The binder covers a patch of an X8 domain-containing protein where helices offer nonpolar side chains and neighbouring loops mix aromatic and polar ones. The binder is a nanobody, numbered sequentially along its chain. Every structure and outcome here is computed rather than measured.

Target: MESRSLSLCFFSFLIVCSIYVEGKEWCVAQTHVSEERLIQFMNDKCLYIDCRPITWGGSCYEPNTVQNHASYAIDLNFRVNGECDPSFATIAVTDPSFRSCVYP

Starting design, the first running best: QWQLVESGGGLVQAGGSLRLSCTASGFTFSKYQMGWYRQTAGNEREWVAFIIYGSITNYADSVKGRFTISRDNAKNTVYLQMNSLKPEDTAVYYCAAIEYGEDIPEHWGQGTPVTVSS

Predicted complex (target, then binder):
Amino acid sequence: MESRSLSLCFFSFLIVCSIYVEGKEWCVAQTHVSEERLIQFMNDKCLYIDCRPITWGGSCYEPNTVQNHASYAIDLNFRVNGECDPSFATIAVTDPSFRSCVYP
Amino acid sequence: QWQLVESGGGLVQAGGSLRLSCTASGFTFSKYQMGWYRQTAGNEREWVAFIIYGSITNYADSVKGRFTISRDNAKNTVYLQMNSLKPEDTAVYYCAAIEYGEDIPEHWGQGTPVTVSS
């Protein structure tokens, strides 16, 4: 469910069908969150979601930083499980993908 | 003094198994990403298996399902369990360590040779 269209139609003599295109959202890591917290997240969730893209040779491995790897894993968990925890993550409305790294 | 020491290589018949070990000293092992690479004569080293953080792993397609990487931070050791070995797996196997923030391995072991006979 990457994007949804919402239609609002008013009374018949003033038919203004406003289509609210709800763009795709992603969940990404916040800046300034401790690396320990982000590593804990990855260790916990990557048992159940496919984190291979953040490993060596993966499309999301570079840059080889905890922030980069956690941000991808957070978005993957958001896509699979619908979770975006505001204590260390935030919603993005602009595609955070870069180079070979495609955020689902 | 930084050091990586591989062991467990040897001669094995096709279909057999070997377990490689790589013991680290002289650095904080738990802060490093660990990988196994291999090299055949006349070729570049190729990655085989990789483990980051505590348990996140990946494998080269040629070994997936047959090889398993694991680590024991209390023993400063990374392992490569190699099952269903094929003659194509014959190589010198190296363990390597990469610190977060770096793009290439900083530390390499001396290598342990593995020969798989048909």

Residues belong to the binder unless labelled as the target's.

## Step 1

Valine goes in place of Phe29, leucine of Ile52, threonine of Asp103 and glutamate of Pro105. Ile52 touches target Ile54 and Thr55, Asp103 lies near target Glu62, and the others lack steady contacts. Is binding predicted to strengthen or weaken?

Prediction: It weakens greatly. No reliable pose emerges, and no single mutation can be blamed.

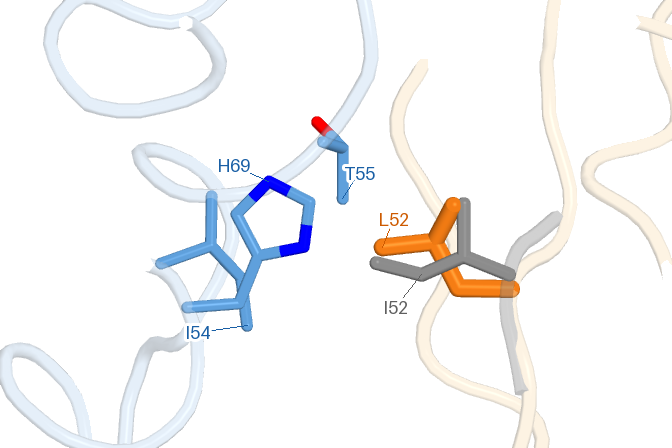
Leucine in place of Ile52, overlaid on the earlier pose near target Ile54, Thr55 and His69 (old side chain gray, new orange, target blue). Only one of the repeated predictions is pictured each time, with dashes for its possible hydrogen bonds; only those that persist from model to model count as bonds in the text.

## Step 2

Glutamate goes in place of Gly54 in CDR2, whose backbone hydrogen-bonds to target Asn43. True or false: predicted binding stays about equal?

Prediction: False; it improves, making this the running best. Glu54 keeps the bond and also rests against target Asn43, which probably explains the gain.

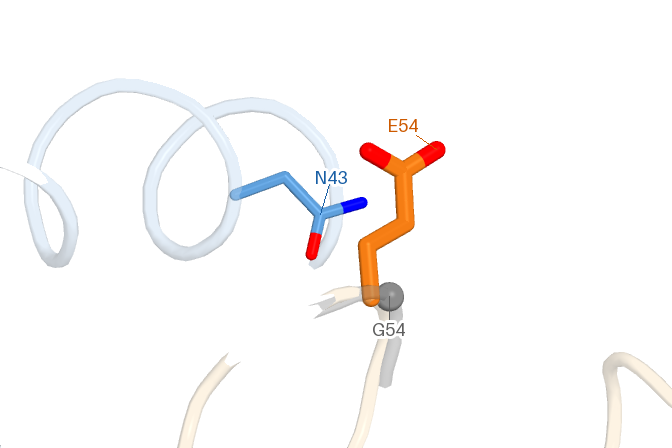
Glutamate in place of Gly54, beside target Asn43.

## Step 3

Tyrosine goes in place of framework Phe50, which touches target Trp56 and Tyr61. Does the variant retain less predicted affinity than the running best?

Prediction: Yes, it retains less. Its placement is uncertain; the added hydroxyl may fit poorly against these rings.

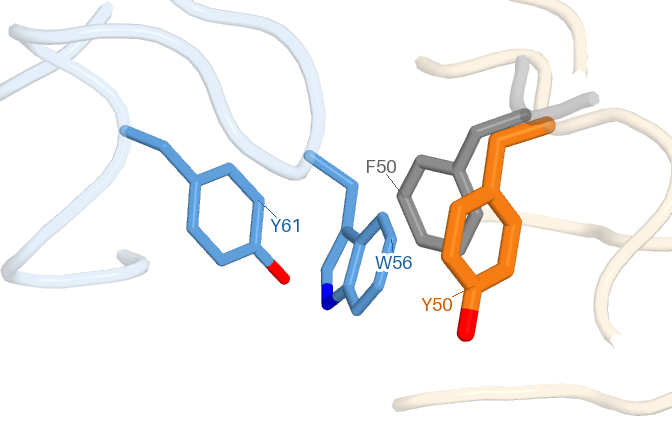
Tyrosine in place of Phe50, with target Trp56 and Tyr61.

## Step 4

Asparagine goes in place of Glu54, which touches target Asn43, and methionine in place of CDR3's Tyr100, which touches target Val66. Is binding predicted to strengthen or weaken?

Prediction: It strengthens, and both mutations carry forward. Asn54 only grazes target Asn43, while flexible Met100 lies along target Asn64, Thr65 and Val66. That reach may help, but neither mutation is tested alone.

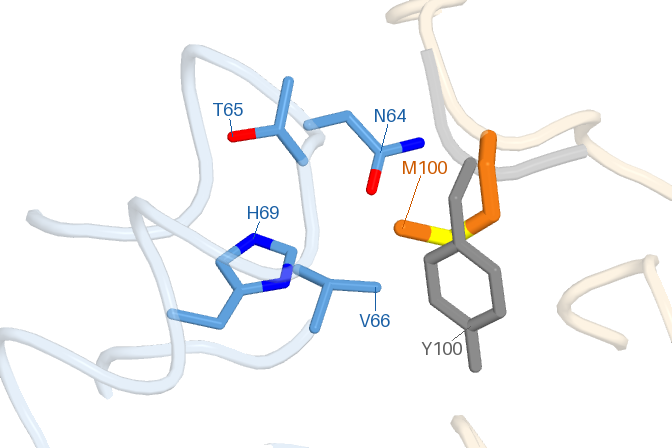
Methionine in place of Tyr100, with target Asn64, Thr65 and Val66.

## Step 5

Alanine goes in place of CDR3's Ile98, which leans on target Trp56. True or false: predicted binding stays about equal?

Prediction: False; it is far worse. No dependable pose forms, perhaps because, in this setting, nothing makes up for the lost nonpolar contact.

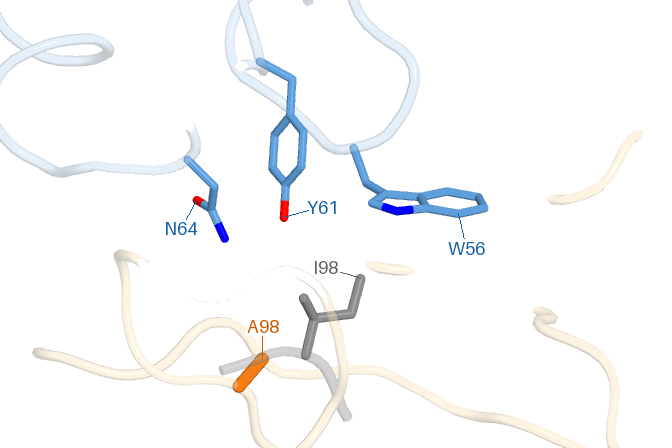
Alanine in place of Ile98, with target Trp56, Tyr61 and Asn64.

## Step 6

Valine goes in place of both Phe50, which touches target Thr55, Trp56 and Tyr61, and CDR2's Asn58, which meets target Arg52 and hydrogen-bonds to target Thr55. Does predicted affinity fall?

Prediction: Yes, sharply. The binder cannot be placed reliably, possibly because valine supplies neither a ring nor a hydrogen-bonding side chain.

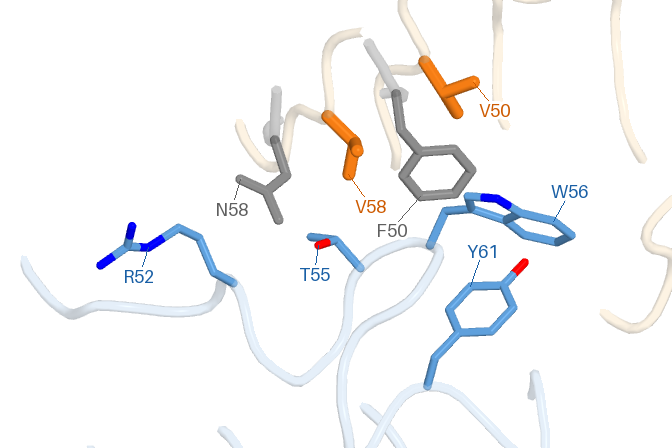
Valines in place of Asn58 and Phe50, with target Arg52, Thr55 and Trp56.

## Step 7

Glycine goes in place of Gln33, glutamate of Asn54, alanine of Ile98 and asparagine of Asp103. In CDR1, Gln33 hydrogen-bonds to target Tyr61 and Asn64; the others adjoin target Asn43, Trp56 and Glu62, respectively. Is binding predicted to strengthen or weaken?

Prediction: It strengthens, giving a new running best. Gly33 has no steady contact, Glu54 regains its hold on target Asn43, and Ala98 brushes target Tyr61 and Asn64. Asn103 touches target Glu62 and hydrogen-bonds to target Tyr61 and the backbone of target Asn64. These bonds and relief from charge repulsion may offset the alanine that is harmful alone, though the credit cannot be divided.

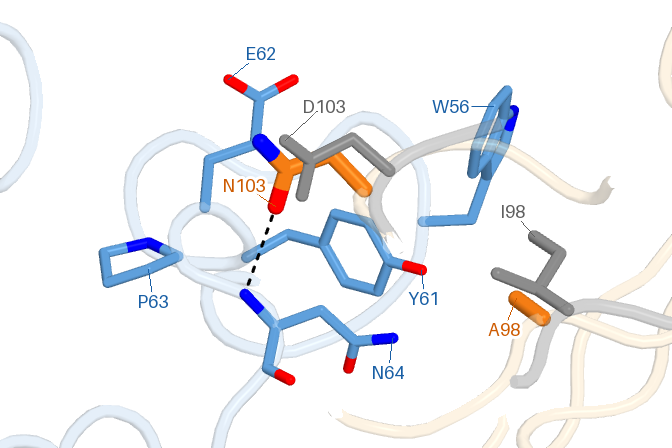
Asparagine in place of Asp103 and alanine of Ile98, with target Trp56, Tyr61, Glu62 and Asn64.

## Step 8

Threonine goes in place of Glu54, beside target Asn43, and arginine in place of Asn103, bonded to target Tyr61 and Asn64. True or false: predicted binding stays about equal?

Prediction: False; it is much worse. Thr54 adds a hydrogen bond to target Asn43 and Arg103 forms a salt bridge with target Glu62, but these apparently cannot replace Asn103's bonds.

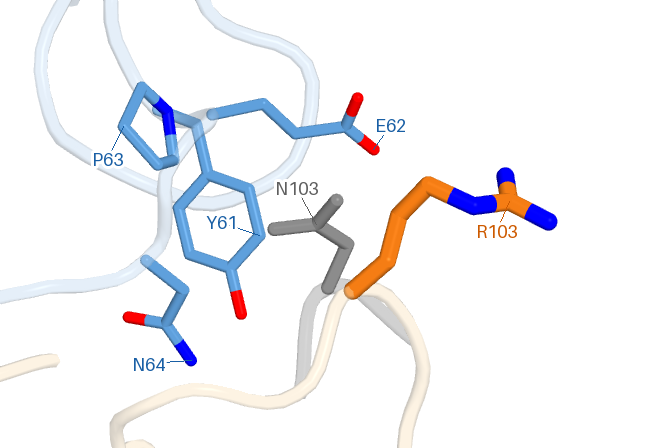
Arginine in place of Asn103, with target Tyr61 through Asn64.

## Step 9

Arginine goes in place of Glu54, glycine of Ile56, phenylalanine of Met100 and threonine of Asn103. Glu54 touches target Asn43, and Ile56 target Met42, Cys46, Cys51 and Ile54; the others line the target's Tyr61–Thr65 loop. Does the variant retain less predicted affinity?

Prediction: Yes, far less. Arg54 touches target Asn43 and Phe100 target Val66, but Gly56 and Thr103 hardly reach the target. Lost packing and hydrogen bonds probably both contribute.

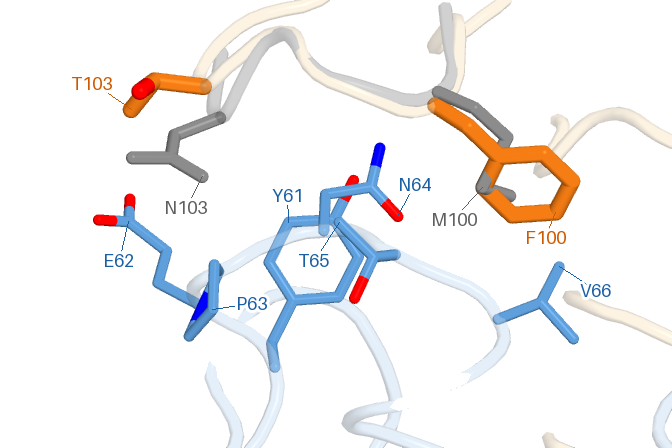
Phenylalanine in place of Met100 and threonine of Asn103, with target Tyr61 through Val66.

## Step 10

Glutamate goes in place of Phe50, which touches target Trp56 and Tyr61. Is binding predicted to strengthen or weaken?

Prediction: It weakens greatly. Glu50 meets target Thr55 and Trp56, hydrogen-bonding to the latter's backbone, but loses target Tyr61. Burying a charge here probably costs more than the bond repays.

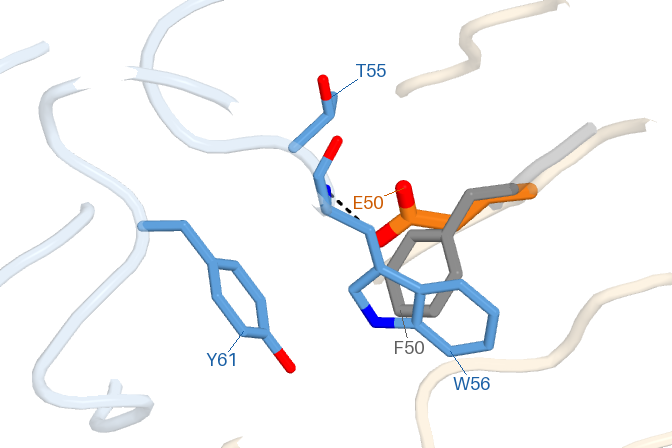
Glutamate in place of Phe50, with target Thr55, Trp56 and Tyr61.

## Step 11

Leucine goes in place of Ile52, phenylalanine of Tyr53, asparagine of Ile56 and aspartate of Asn103. Ile52 makes only glancing contacts, while Tyr53 touches target Ile39, Met42 and Val66 and hydrogen-bonds to target His69. Ile56 covers the patch around target Cys46, and Asn103 adjoins target Glu62. True or false: predicted binding stays about equal?

Prediction: False; it is far worse, without a trustworthy pose. Lost hydrogen bonds, poorer nonpolar packing and renewed repulsion are all plausible causes.

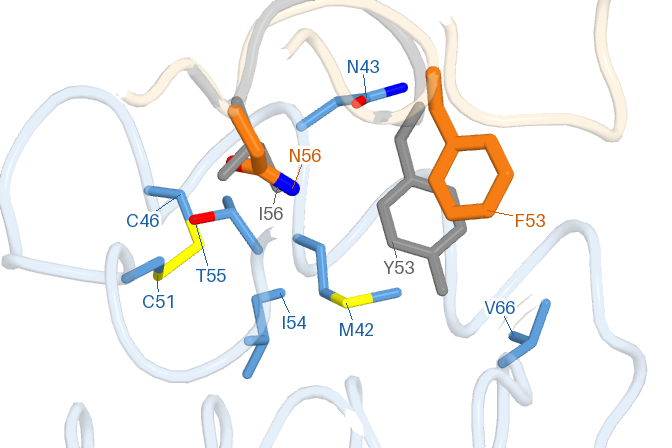
Phenylalanine in place of Tyr53 and asparagine of Ile56, overlaid on the earlier pose near target Met42, Cys46 and Val66.

## Step 12

Isoleucine goes in place of Phe50, serine of Glu54, aspartate of Asn58 and tyrosine of Asn103. The old residues' partners include target Trp56, Asn43, Arg52 and Glu62, respectively. Does predicted affinity fall?

Prediction: Yes, steeply. There is no reliable pose whose contacts could explain why.

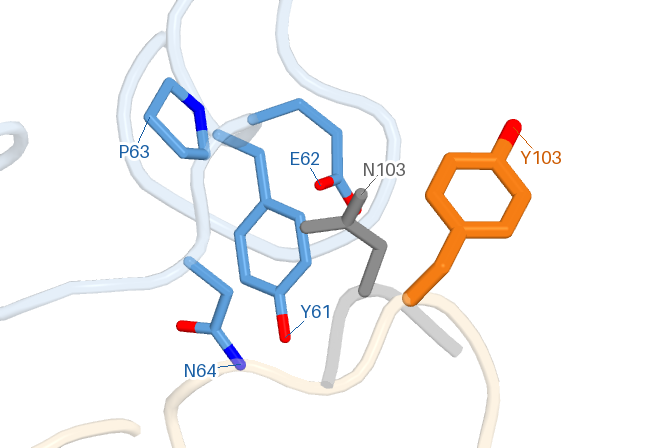
Tyrosine in place of Asn103, with target Tyr61 through Asn64.

## Step 13

Histidine goes in place of Asn103, which contacts target Tyr61, Glu62 and Asn64. Is binding predicted to strengthen or weaken?

Prediction: It weakens greatly. His103 hydrogen-bonds to target Glu62 but loses the bonds to target Tyr61 and Asn64, suggesting that a compact amide fits this loop better than a ring.

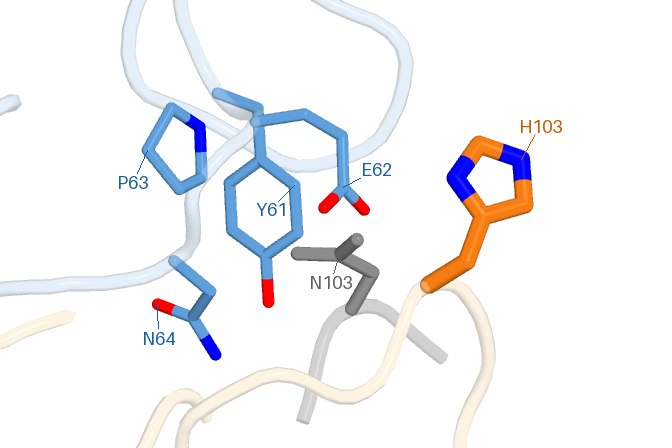
Histidine in place of Asn103, with target Tyr61 through Asn64.

## Step 14

Valine goes in place of Ile56, aspartate of Thr57, lysine of Glu99 and tyrosine of Gly101. Ile56 covers the nonpolar patch, Thr57 skims target Arg52 and Thr55, and the others hydrogen-bond through their backbones to target Asn64. True or false: predicted binding stays about equal?

Prediction: False; it is much worse. The pose is unresolved, though reduced packing or a distorted CDR3 could be responsible.

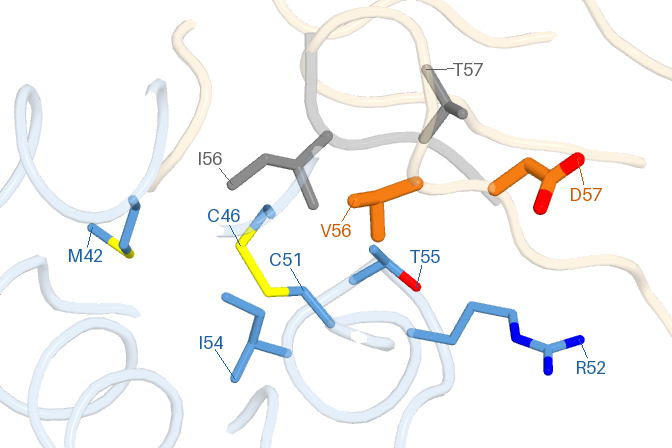
Valine in place of Ile56 and aspartate of Thr57, with target Met42, Cys46, Arg52 and Thr55.

## Step 15

Tyrosine goes in place of Met100, which touches target Asn64 and Thr65. Does the variant retain less predicted affinity?

Prediction: No, it holds more and becomes the running best. Tyr100 only brushes target Asn64 and Val66, which does not explain the gain. The benefit may be indirect, as Trp47 now meets target Gly57 and Ile52 meets target Ile54.

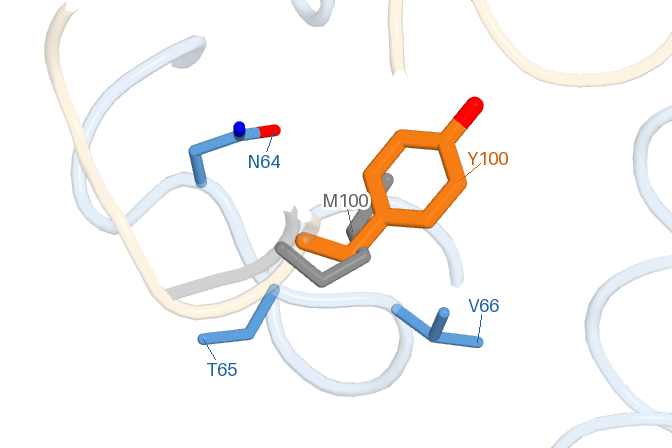
Tyrosine in place of Met100, with target Asn64, Thr65 and Val66.

## Step 16

Glycine goes in place of CDR2's Ile56, which sits against target Met42, Cys46, Cys51 and Ile54. Is binding predicted to strengthen or weaken?

Prediction: It weakens greatly. Gly56 merely grazes target Cys46 and Thr55, probably leaving this hydrophobic patch poorly covered.

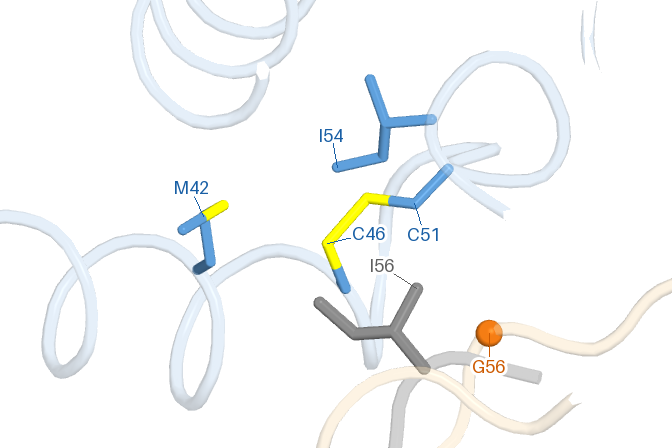
Glycine in place of Ile56, with target Met42, Cys46, Cys51 and Ile54.

## Step 17

Arginine goes in place of Ser55, histidine of Asn58, alanine of Gly101 and leucine of Ile104. Ser55 skims target Leu47, and Ile104 target Trp56; Asn58 and Gly101 hydrogen-bond to the backbones of target Trp56 and Asn64, respectively. True or false: predicted binding stays about equal?

Prediction: False; it is far worse, although Arg55 forms a salt bridge with target Asp44 and His58 bonds to target Thr55. Leu104 changes little. Ala101 bonds to target Trp56 and Gly57 instead of target Asn64, suggesting an unfavorable CDR3 shift.

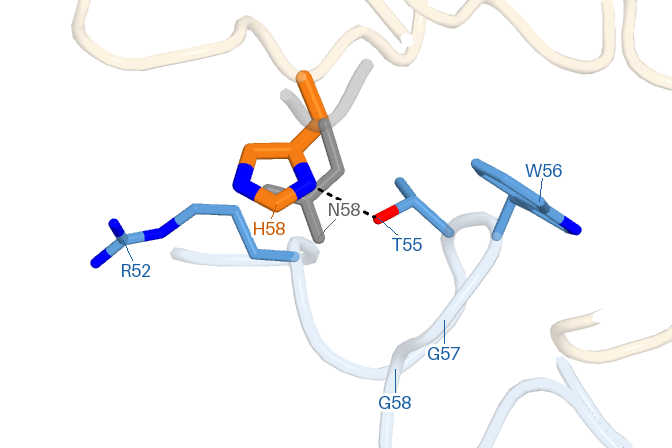
Histidine in place of Asn58, with target Arg52, Thr55 and Trp56.

## What the predictions favor

The best design overall comes from step 15 and is predicted to bind far better than the start. It carries glycine in place of Gln33, glutamate of Gly54, alanine of Ile98 and asparagine of Asp103.

Final design: QWQLVESGGGLVQAGGSLRLSCTASGFTFSKYGMGWYRQTAGNEREWVAFIIYESITNYADSVKGRFTISRDNAKNTVYLQMNSLKPEDTAVYYCAAAEYGENIPEHWGQGTPVTVSS

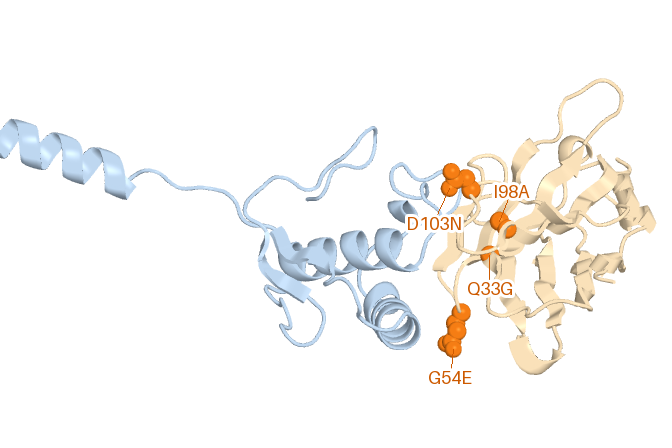
The final complex, with the target pale blue, the binder pale orange and side chains that differ from the start as orange spheres.

The predictions favor hydrophobic bulk from CDR2: Ile56 against target Met42, Cys46, Cys51 and Ile54, alongside Ile52 and Tyr53, which are never mutated alone. Phe50 supplies a nonpolar ring against target Trp56, joined by Tyr37, Trp47 and Pro105. Beside target Asn43, glutamate does better than glycine.

Along the target's Tyr61–Asn64 loop, they favor a small neutral amide at binder position 103, with backbone hydrogen bonds from Glu99, Gly101 and Glu102. Tyr100 beats methionine in this setting, and Ala98 succeeds only with its accompanying mutations.

They disfavor stripping the side chain from binder position 56, adding polarity at 50, or placing large residues at 103. A new salt bridge is no assurance of better predicted binding when existing hydrogen bonds are lost.